User: How can a nanobody cover a surface where greasy side chains sit among charged groups and backbone atoms that need hydrogen-bond partners? The target is the nickel-type superoxide dismutase maturation protease from Cyanophyceae.

Target sequence: MVLWLLRQRRRFRVVGASMLPLLEPGVEVLIDPSAYRQQRPQPGDLVVADHPRQPGLLLIKWVVYVDADGCFLQGLNAMESTDSRKFGLVPWAGLVGQVVCRLP

Starting nanobody: QVQLVETGGGLVQAGGSLRLSCAASGNTSSITIMGWFRQAPGKQRELVAAIASDGNTLYADSVKGRFTISRDNTKGSVYLQMNSLKPEDTAVYYCAAFGTSPSGILLKYWGRGTQVTVSS

Structure prediction before any mutation:
């Protein structure tokens, strides 16, 4: 059971400085890709999402707010983050999953 | 194991100012970010401002230039100075704290909230 639960998580390596100091570049996180199948993200969640204008580019950002069409994402390190301030809301279909922990 | 207590809310006229305070107690060693979220009637909670342990700050666009977040490292308290208040700033304001446990688990704590009401 525990190993099966771990296999339902996906790993992502943080690239860039947008989530400093919470997540430094090179650290890996685990995400739950099922977190948002039956519920919306909440402000304060940390998520991995597809860039709405660059298919295949993955982002890791903090949920600032949500509305009917999707969520507004920002990095914690505003000077080093390209996020919804530049590209707008991330649609629901663009959410890959919720970050649940960082790996050592 | 972390408790957050907000103070400083109240009623204020548009254009006025308020200062919110958040005191953290308990085992705060794993907390790297503290901040303020708000929830207006009929709306979802939204981030207002956050401050990291390295001093880095983040603001929602709607409050940038009007609100200032700060931290007293000796007390572990976080403050939100709210200037040029508008009726749309009316909400319950929640202190929040985030970090990682020694085992890597993402930690999230919420205060009970303090009401801010801005009248025209």

Expert: It has to balance burying nonpolar surface against stripping water from polar groups. All structures and binding changes here are computed predictions, not measurements. Numbering is sequential along each chain, not an antibody scheme, and each candidate is compared with the incumbent, the best design so far.

User: Binder Gly104, in CDR3, shares a backbone hydrogen bond with target Arg102. What does G104V do?

Expert: Predicted affinity is lower. Valine keeps the bond and adds packing against Arg102, so the contacts don't explain the loss.

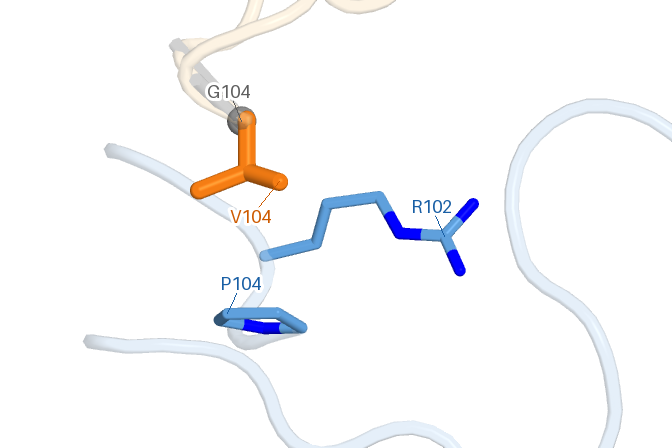
G104V beside target Arg102 and Pro104, with the old side chain gray, the new one orange and target residues blue. Here and below, any dashes link polar atoms that lie close in one sampled model; the text follows the consensus of the predictions, so the two can differ.

User: What about N56Q? In CDR2, Asn56 hydrogen-bonds to target Asn77.

Expert: Predicted affinity is essentially unchanged. The longer glutamine only grazes target Asn77 and Ala78, suggesting that the bond contributes little.

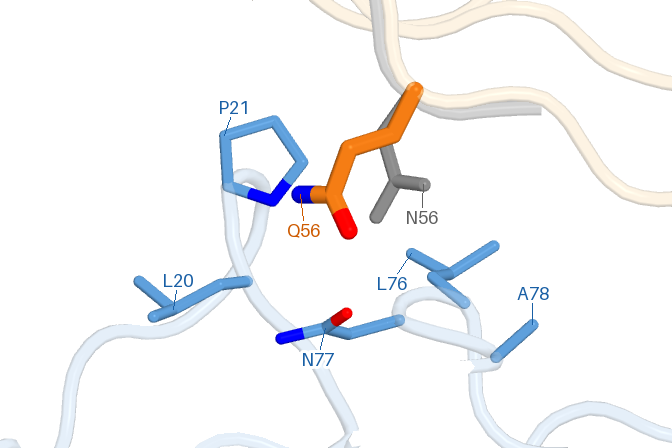
N56Q with target Pro21, Leu76, Asn77 and Ala78.

User: In CDR3, Phe98 rests against target Gly44 and Trp62, while Ile105 skims target Val100 and Cys101. How does F98G/I105R fare?

Expert: It is expected to reduce affinity sharply, and no reliable pose emerges. Removing the ring plausibly leaves a hollow over Trp62, but the arginine may share the blame.

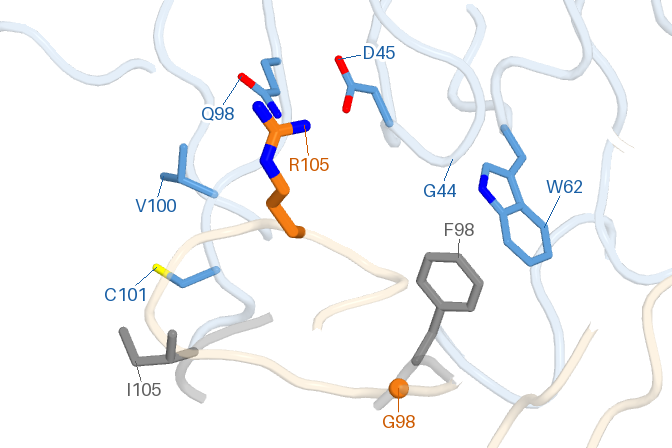
F98G/I105R laid onto the earlier design's pose, near target Gly44, Trp62, Val100 and Cys101.

User: And S103G? Binder Ser103 only brushes target Arg102.

Expert: No real change in affinity is predicted. Glycine is just as peripheral, so the hydroxyl seems dispensable.

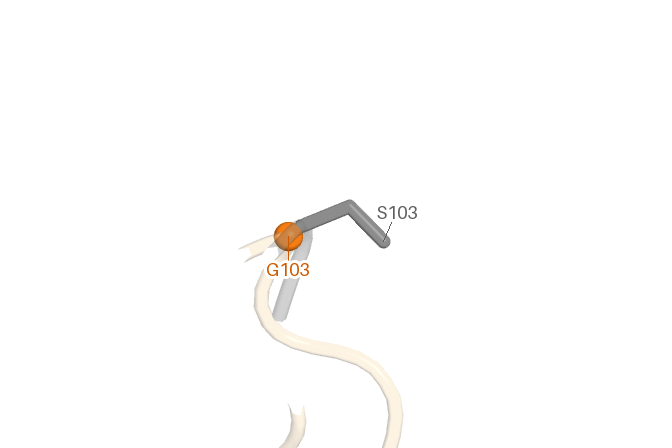
S103G, with no target residue close enough to draw.

User: Lys108 in CDR3 forms a salt bridge with target Asp45. What happens with K108F?

Expert: Predicted affinity is much lower, with the binder's placement too uncertain to assign contacts. Phenylalanine cannot pair with a carboxylate, so losing the bridge is a likely cause.

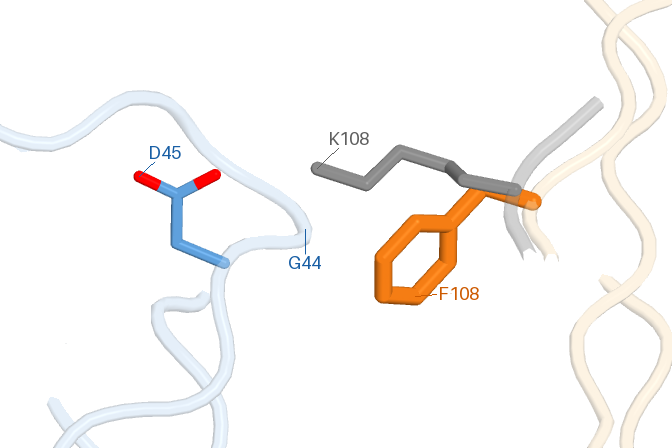
K108F with target Gly44 and Asp45.

User: D54T/Y59A alters CDR2, where Asp54 lies against target Pro21 and Tyr59 grazes target Gln74. What follows?

Expert: Expected affinity stays about level. Threonine still meets Pro21, and alanine makes no lasting contact. Neither the charge nor the ring appears essential.

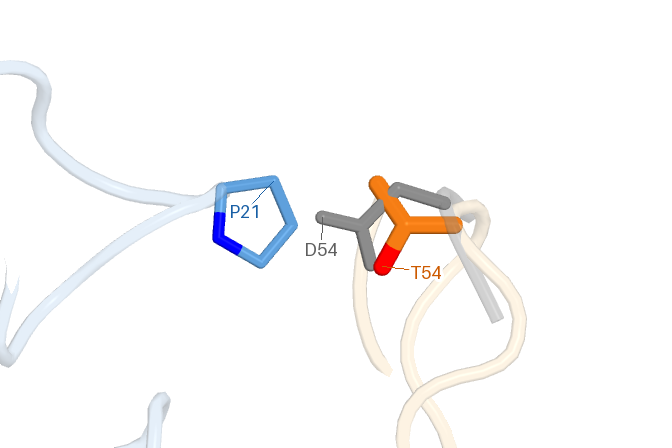
D54T with target Pro21.

User: Thr32 in CDR1 brushes target Leu22, and Leu58 in CDR2 sits against target Gln74 and Leu76. What of T32D/L58I?

Expert: Predicted affinity is similar. Asp32 leans on Leu22, and Ile58 on target Trp62 and Leu76. Binder Leu47 also reaches Trp62, and binder Asn56 bonds to the Leu76 backbone. The cost of partly burying a charge may offset these additions.

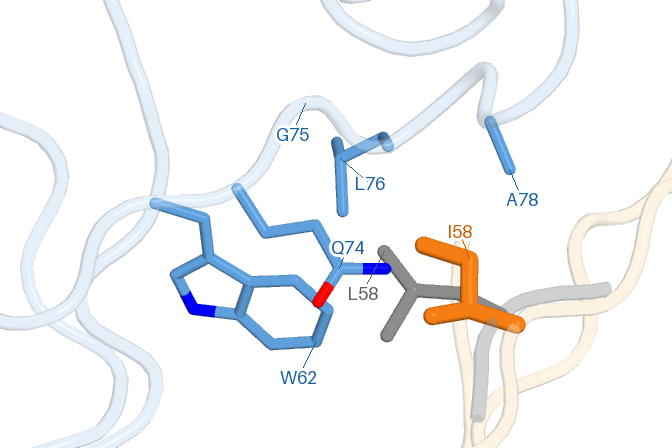
L58I with target Trp62, Gln74 and Leu76.

User: Thr100 in CDR3 rests on target Arg102. What does T100E do?

Expert: It leaves predicted affinity about where it is. Glutamate keeps the packing and adds a salt bridge to Arg102. Binder Leu106 gains target Cys101, while binder Gln44 loses target Val66. The bridge may only repay the cost of removing water from the charges.

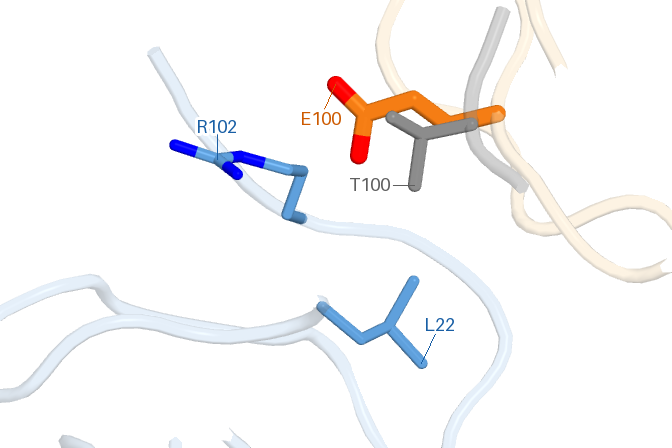
T100E with target Leu22 and Arg102.

User: And T100I, replacing that same threonine against target Arg102?

Expert: Predicted affinity is higher, and this candidate replaces the starting design as the incumbent. Isoleucine spans target Leu22 and Arg102, although binder Leu58 slips off target Leu76. Still branched like threonine but wholly nonpolar, it probably suits both the leucine and the arginine's hydrocarbon stem.

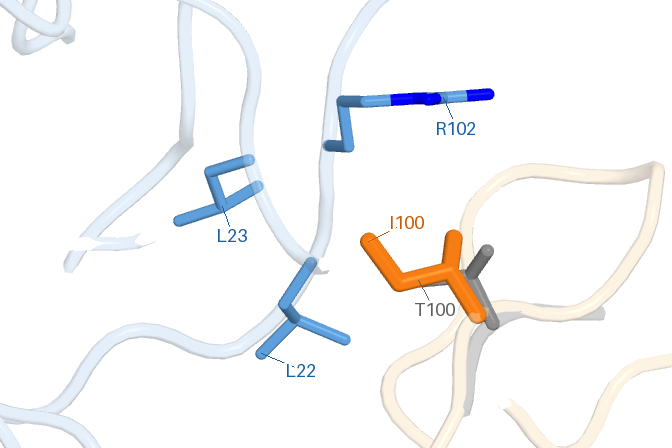
T100I with target Leu22, Leu23 and Arg102.

User: Binder Leu58 now only skims target Gln74 and Gly75. How does L58Q fare?

Expert: It is expected to enhance affinity and joins T100I in the incumbent. Glutamine lies against target Trp62 and hydrogen-bonds to Gln74 and the backbone of target Gly75 and Leu76. Its amide likely satisfies polar groups that leucine cannot. Binder Phe37 also reaches Trp62, and binder Ile33 shifts from target Leu22 to Pro21.

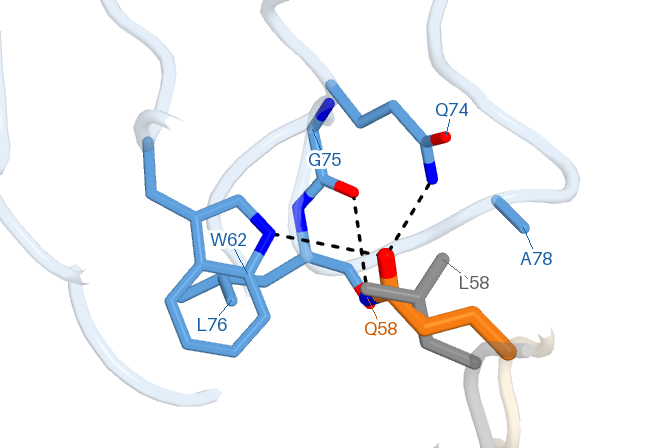
L58Q with target Trp62, Gln74, Gly75 and Leu76.

User: What about S53T? Ser53 in CDR2 has only a glancing contact with target Pro21.

Expert: Predicted affinity hardly moves. Threonine touches Pro21 just as lightly, so its extra methyl apparently finds little to cover.

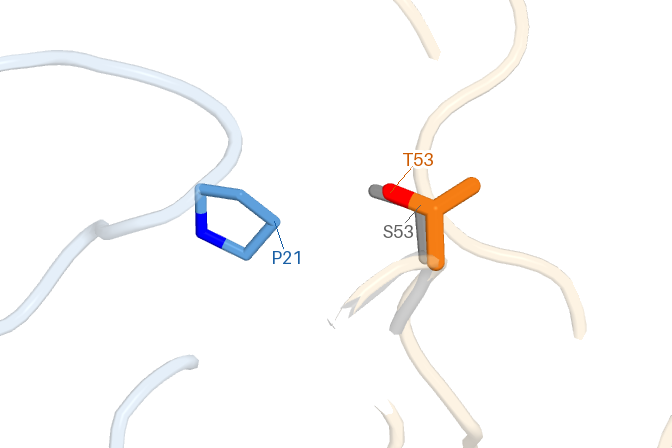
S53T with target Pro21.

User: I33E/S53A changes that serine along with Ile33 in CDR1, which nestles against target Pro21, Trp62 and Leu76. What is the result?

Expert: Predicted affinity is far lower. Glu33 retains only Leu76, Ala53 still grazes Pro21, and binder Arg45 picks up target Pro43. A carboxylate in a hydrophobic patch is the likelier culprit, though neither substitution is tested alone.

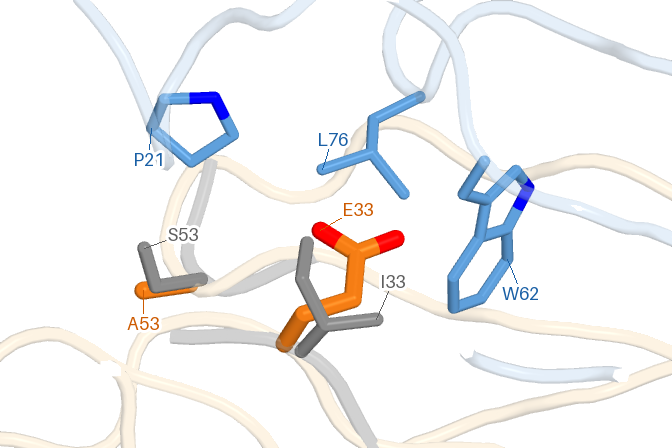
I33E/S53A with target Pro21, Trp62 and Leu76.

User: Ala52 in CDR2 meets target Pro21, and Leu106 in CDR3 covers target Val99 and Val100. What does A52P/L106F do?

Expert: Affinity is predicted to be comparable. Proline keeps the Pro21 contact, while Phe106 trades its valine packing for target Leu46 and a backbone hydrogen bond with Val100. Binder Ile33 moves from target Pro21 to Leu22. These look like roughly even exchanges.

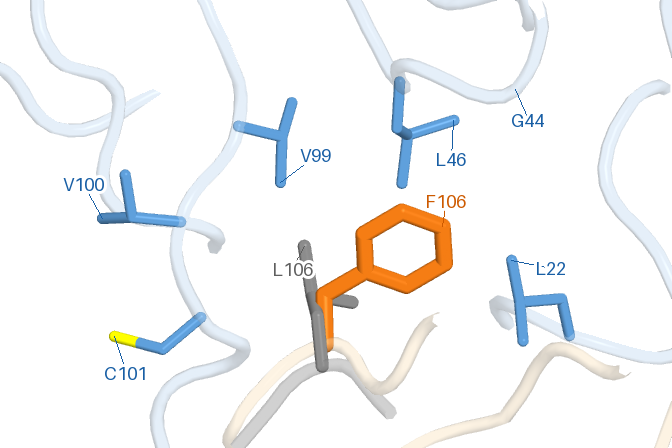
L106F with target Leu46, Val99 and Val100.

User: Binder Gln58 has its hydrogen bonds beside target Trp62, and binder Ile100 currently touches target Leu22, Leu23 and Arg102. How about Q58W/I100Y?

Expert: The pair is expected to reduce affinity greatly. Trp58 lies on target Val64 and Gln74 without glutamine's bonds. Tyr100 keeps Leu22 and Arg102 and bonds to the Leu22 backbone. Binder Asn56 loses its hydrogen bond, and binder Leu106 swaps its valine packing for a backbone bond, though binder Thr32 gains target Pro21 and Leu22. The bulky rings may displace the binder, but their effects cannot be separated.

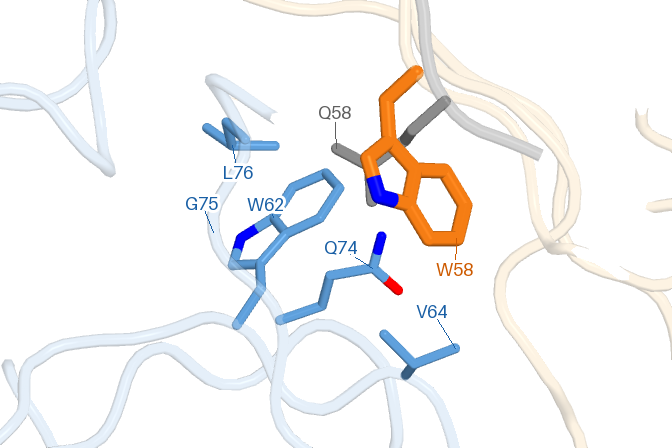
Q58W with target Trp62, Val64, Gln74, Gly75 and Leu76.

User: What does G104F do at the binder glycine whose backbone bonds to target Arg102?

Expert: Predicted affinity is about the same. The bond persists, and the ring settles against target Arg102 and Pro104. Size alone therefore doesn't explain valine's result; branching next to the backbone might.

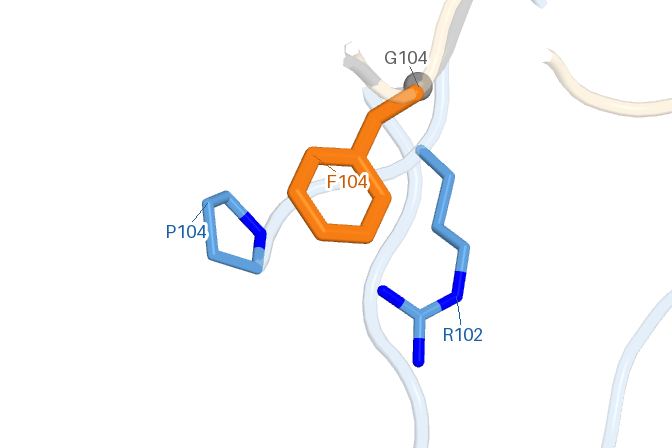
G104F with target Arg102 and Pro104.

User: Binder Gly99 brushes target Leu22, and binder Leu106 sits on target Val99 and Val100. What about G99L/L106I?

Expert: Little change in affinity is expected. Leu99 remains marginal. Ile106 keeps both valines, adds target Leu46 and Cys101, and forms a backbone bond with Val100. Binder Thr32 gains target Pro21 and Leu22, while binder Ile100 loses target Leu23. The contacts don't explain why broader packing brings no gain.

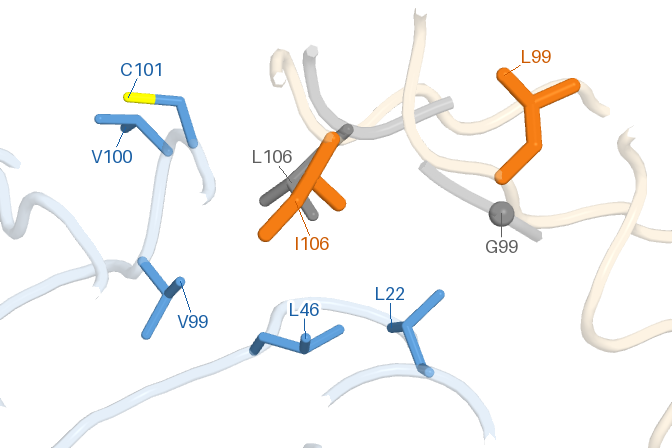
G99L/L106I with target Leu22, Leu46, Val99, Val100 and Cys101.

User: And F98L/L106I? Binder Phe98 lies over target Gly44 and Trp62, with Leu106 on the same target valines.

Expert: Predicted affinity is higher, so both substitutions enter the incumbent. Leu98 fits among target Leu22, Leu46, Trp62 and Leu76, and Ile106 repeats its broader packing and backbone bond. Binder Thr32 and Ile100 shift as before, binder Lys108 gains target Gly44, and binder Ile33 loses target Pro21. Leucine may fit this hydrophobic cluster better than a flat ring does. The previous candidate points toward F98L as the difference, but it may need L106I alongside.

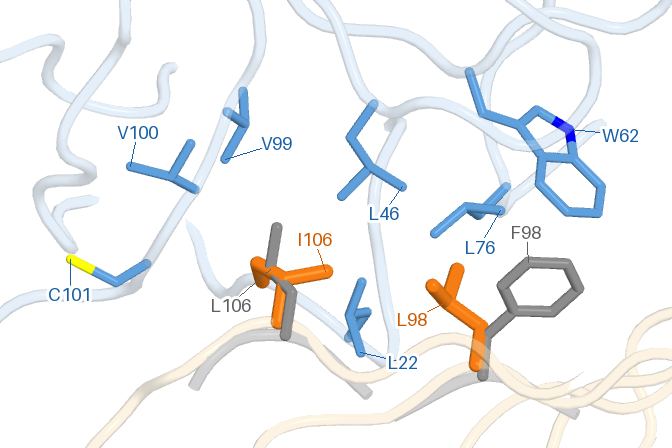
F98L/L106I with target Leu22, Leu46, Trp62, Leu76 and Val100.

User: Binder Leu98 occupies that cluster, while Lys108 touches target Gly44 and pairs with target Asp45. What does L98A/K108R do?

Expert: It is expected to reduce affinity steeply. Ala98 has no stable contact, whereas Arg108 keeps the salt bridge and bonds to the Gly44 backbone. Binder Thr32 loses its packing and binder Ile106 its backbone bond. Emptying the cluster is the probable cause, although arginine's effect is not isolated.

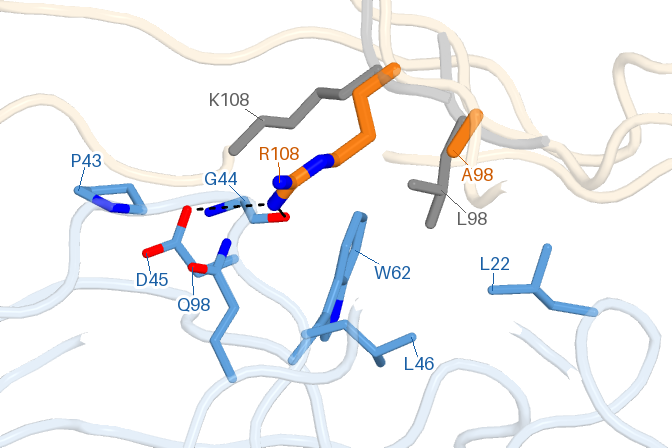
L98A/K108R with target Leu22, Gly44, Asp45, Leu46 and Trp62.

User: Which design is best overall?

Expert: The incumbent carrying L58Q/F98L/T100I/L106I, whose predicted affinity is far higher than the starting design's and whose interface is modelled with confidence.

Final sequence: QVQLVETGGGLVQAGGSLRLSCAASGNTSSITIMGWFRQAPGKQRELVAAIASDGNTQYADSVKGRFTISRDNTKGSVYLQMNSLKPEDTAVYYCAALGISPSGIILKYWGRGTQVTVSS

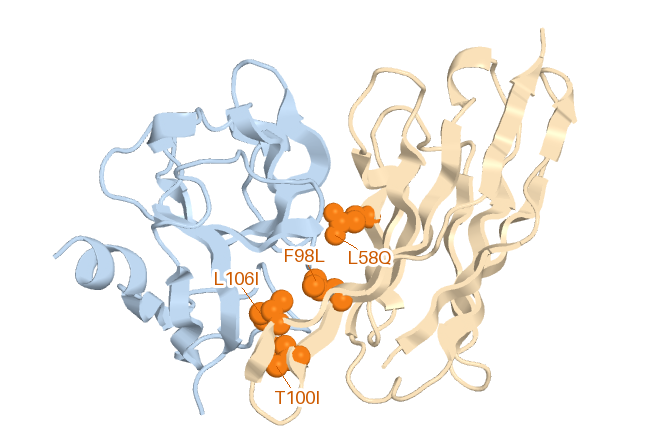
The whole final complex, with the target pale blue, the binder pale orange and the L58Q/F98L/T100I/L106I side chains as orange spheres.

User: What does this target want from a binder?

Expert: The predictions favor a center of medium-sized aliphatic side chains. Binder Leu98 fills the cluster of target Leu22, Leu46, Trp62 and Leu76, flanked by binder Ile33 on Leu76 and binder Ile100 between target Leu22 and Arg102. Binder Ile106 covers target Leu46 and Val99 through Cys101, and the nanobody's framework residues Phe37 and Leu47 help cover Trp62.

Around that center, they favor well-placed polar partners: an amide at binder position 58 for target Gln74 and the adjoining backbone, and a positive charge at binder position 108 for target Asp45. Backbone hydrogen bonds join binder Leu47, Gly104 and Ile106 to the target's strands.

They disfavor valine at binder position 104 and phenylalanine at 108. Judging from paired substitutions only, they also argue against a tiny residue at 98, a carboxylate at 33, and large rings at 58 and 100 together. An added contact or salt bridge does not by itself mean higher predicted affinity.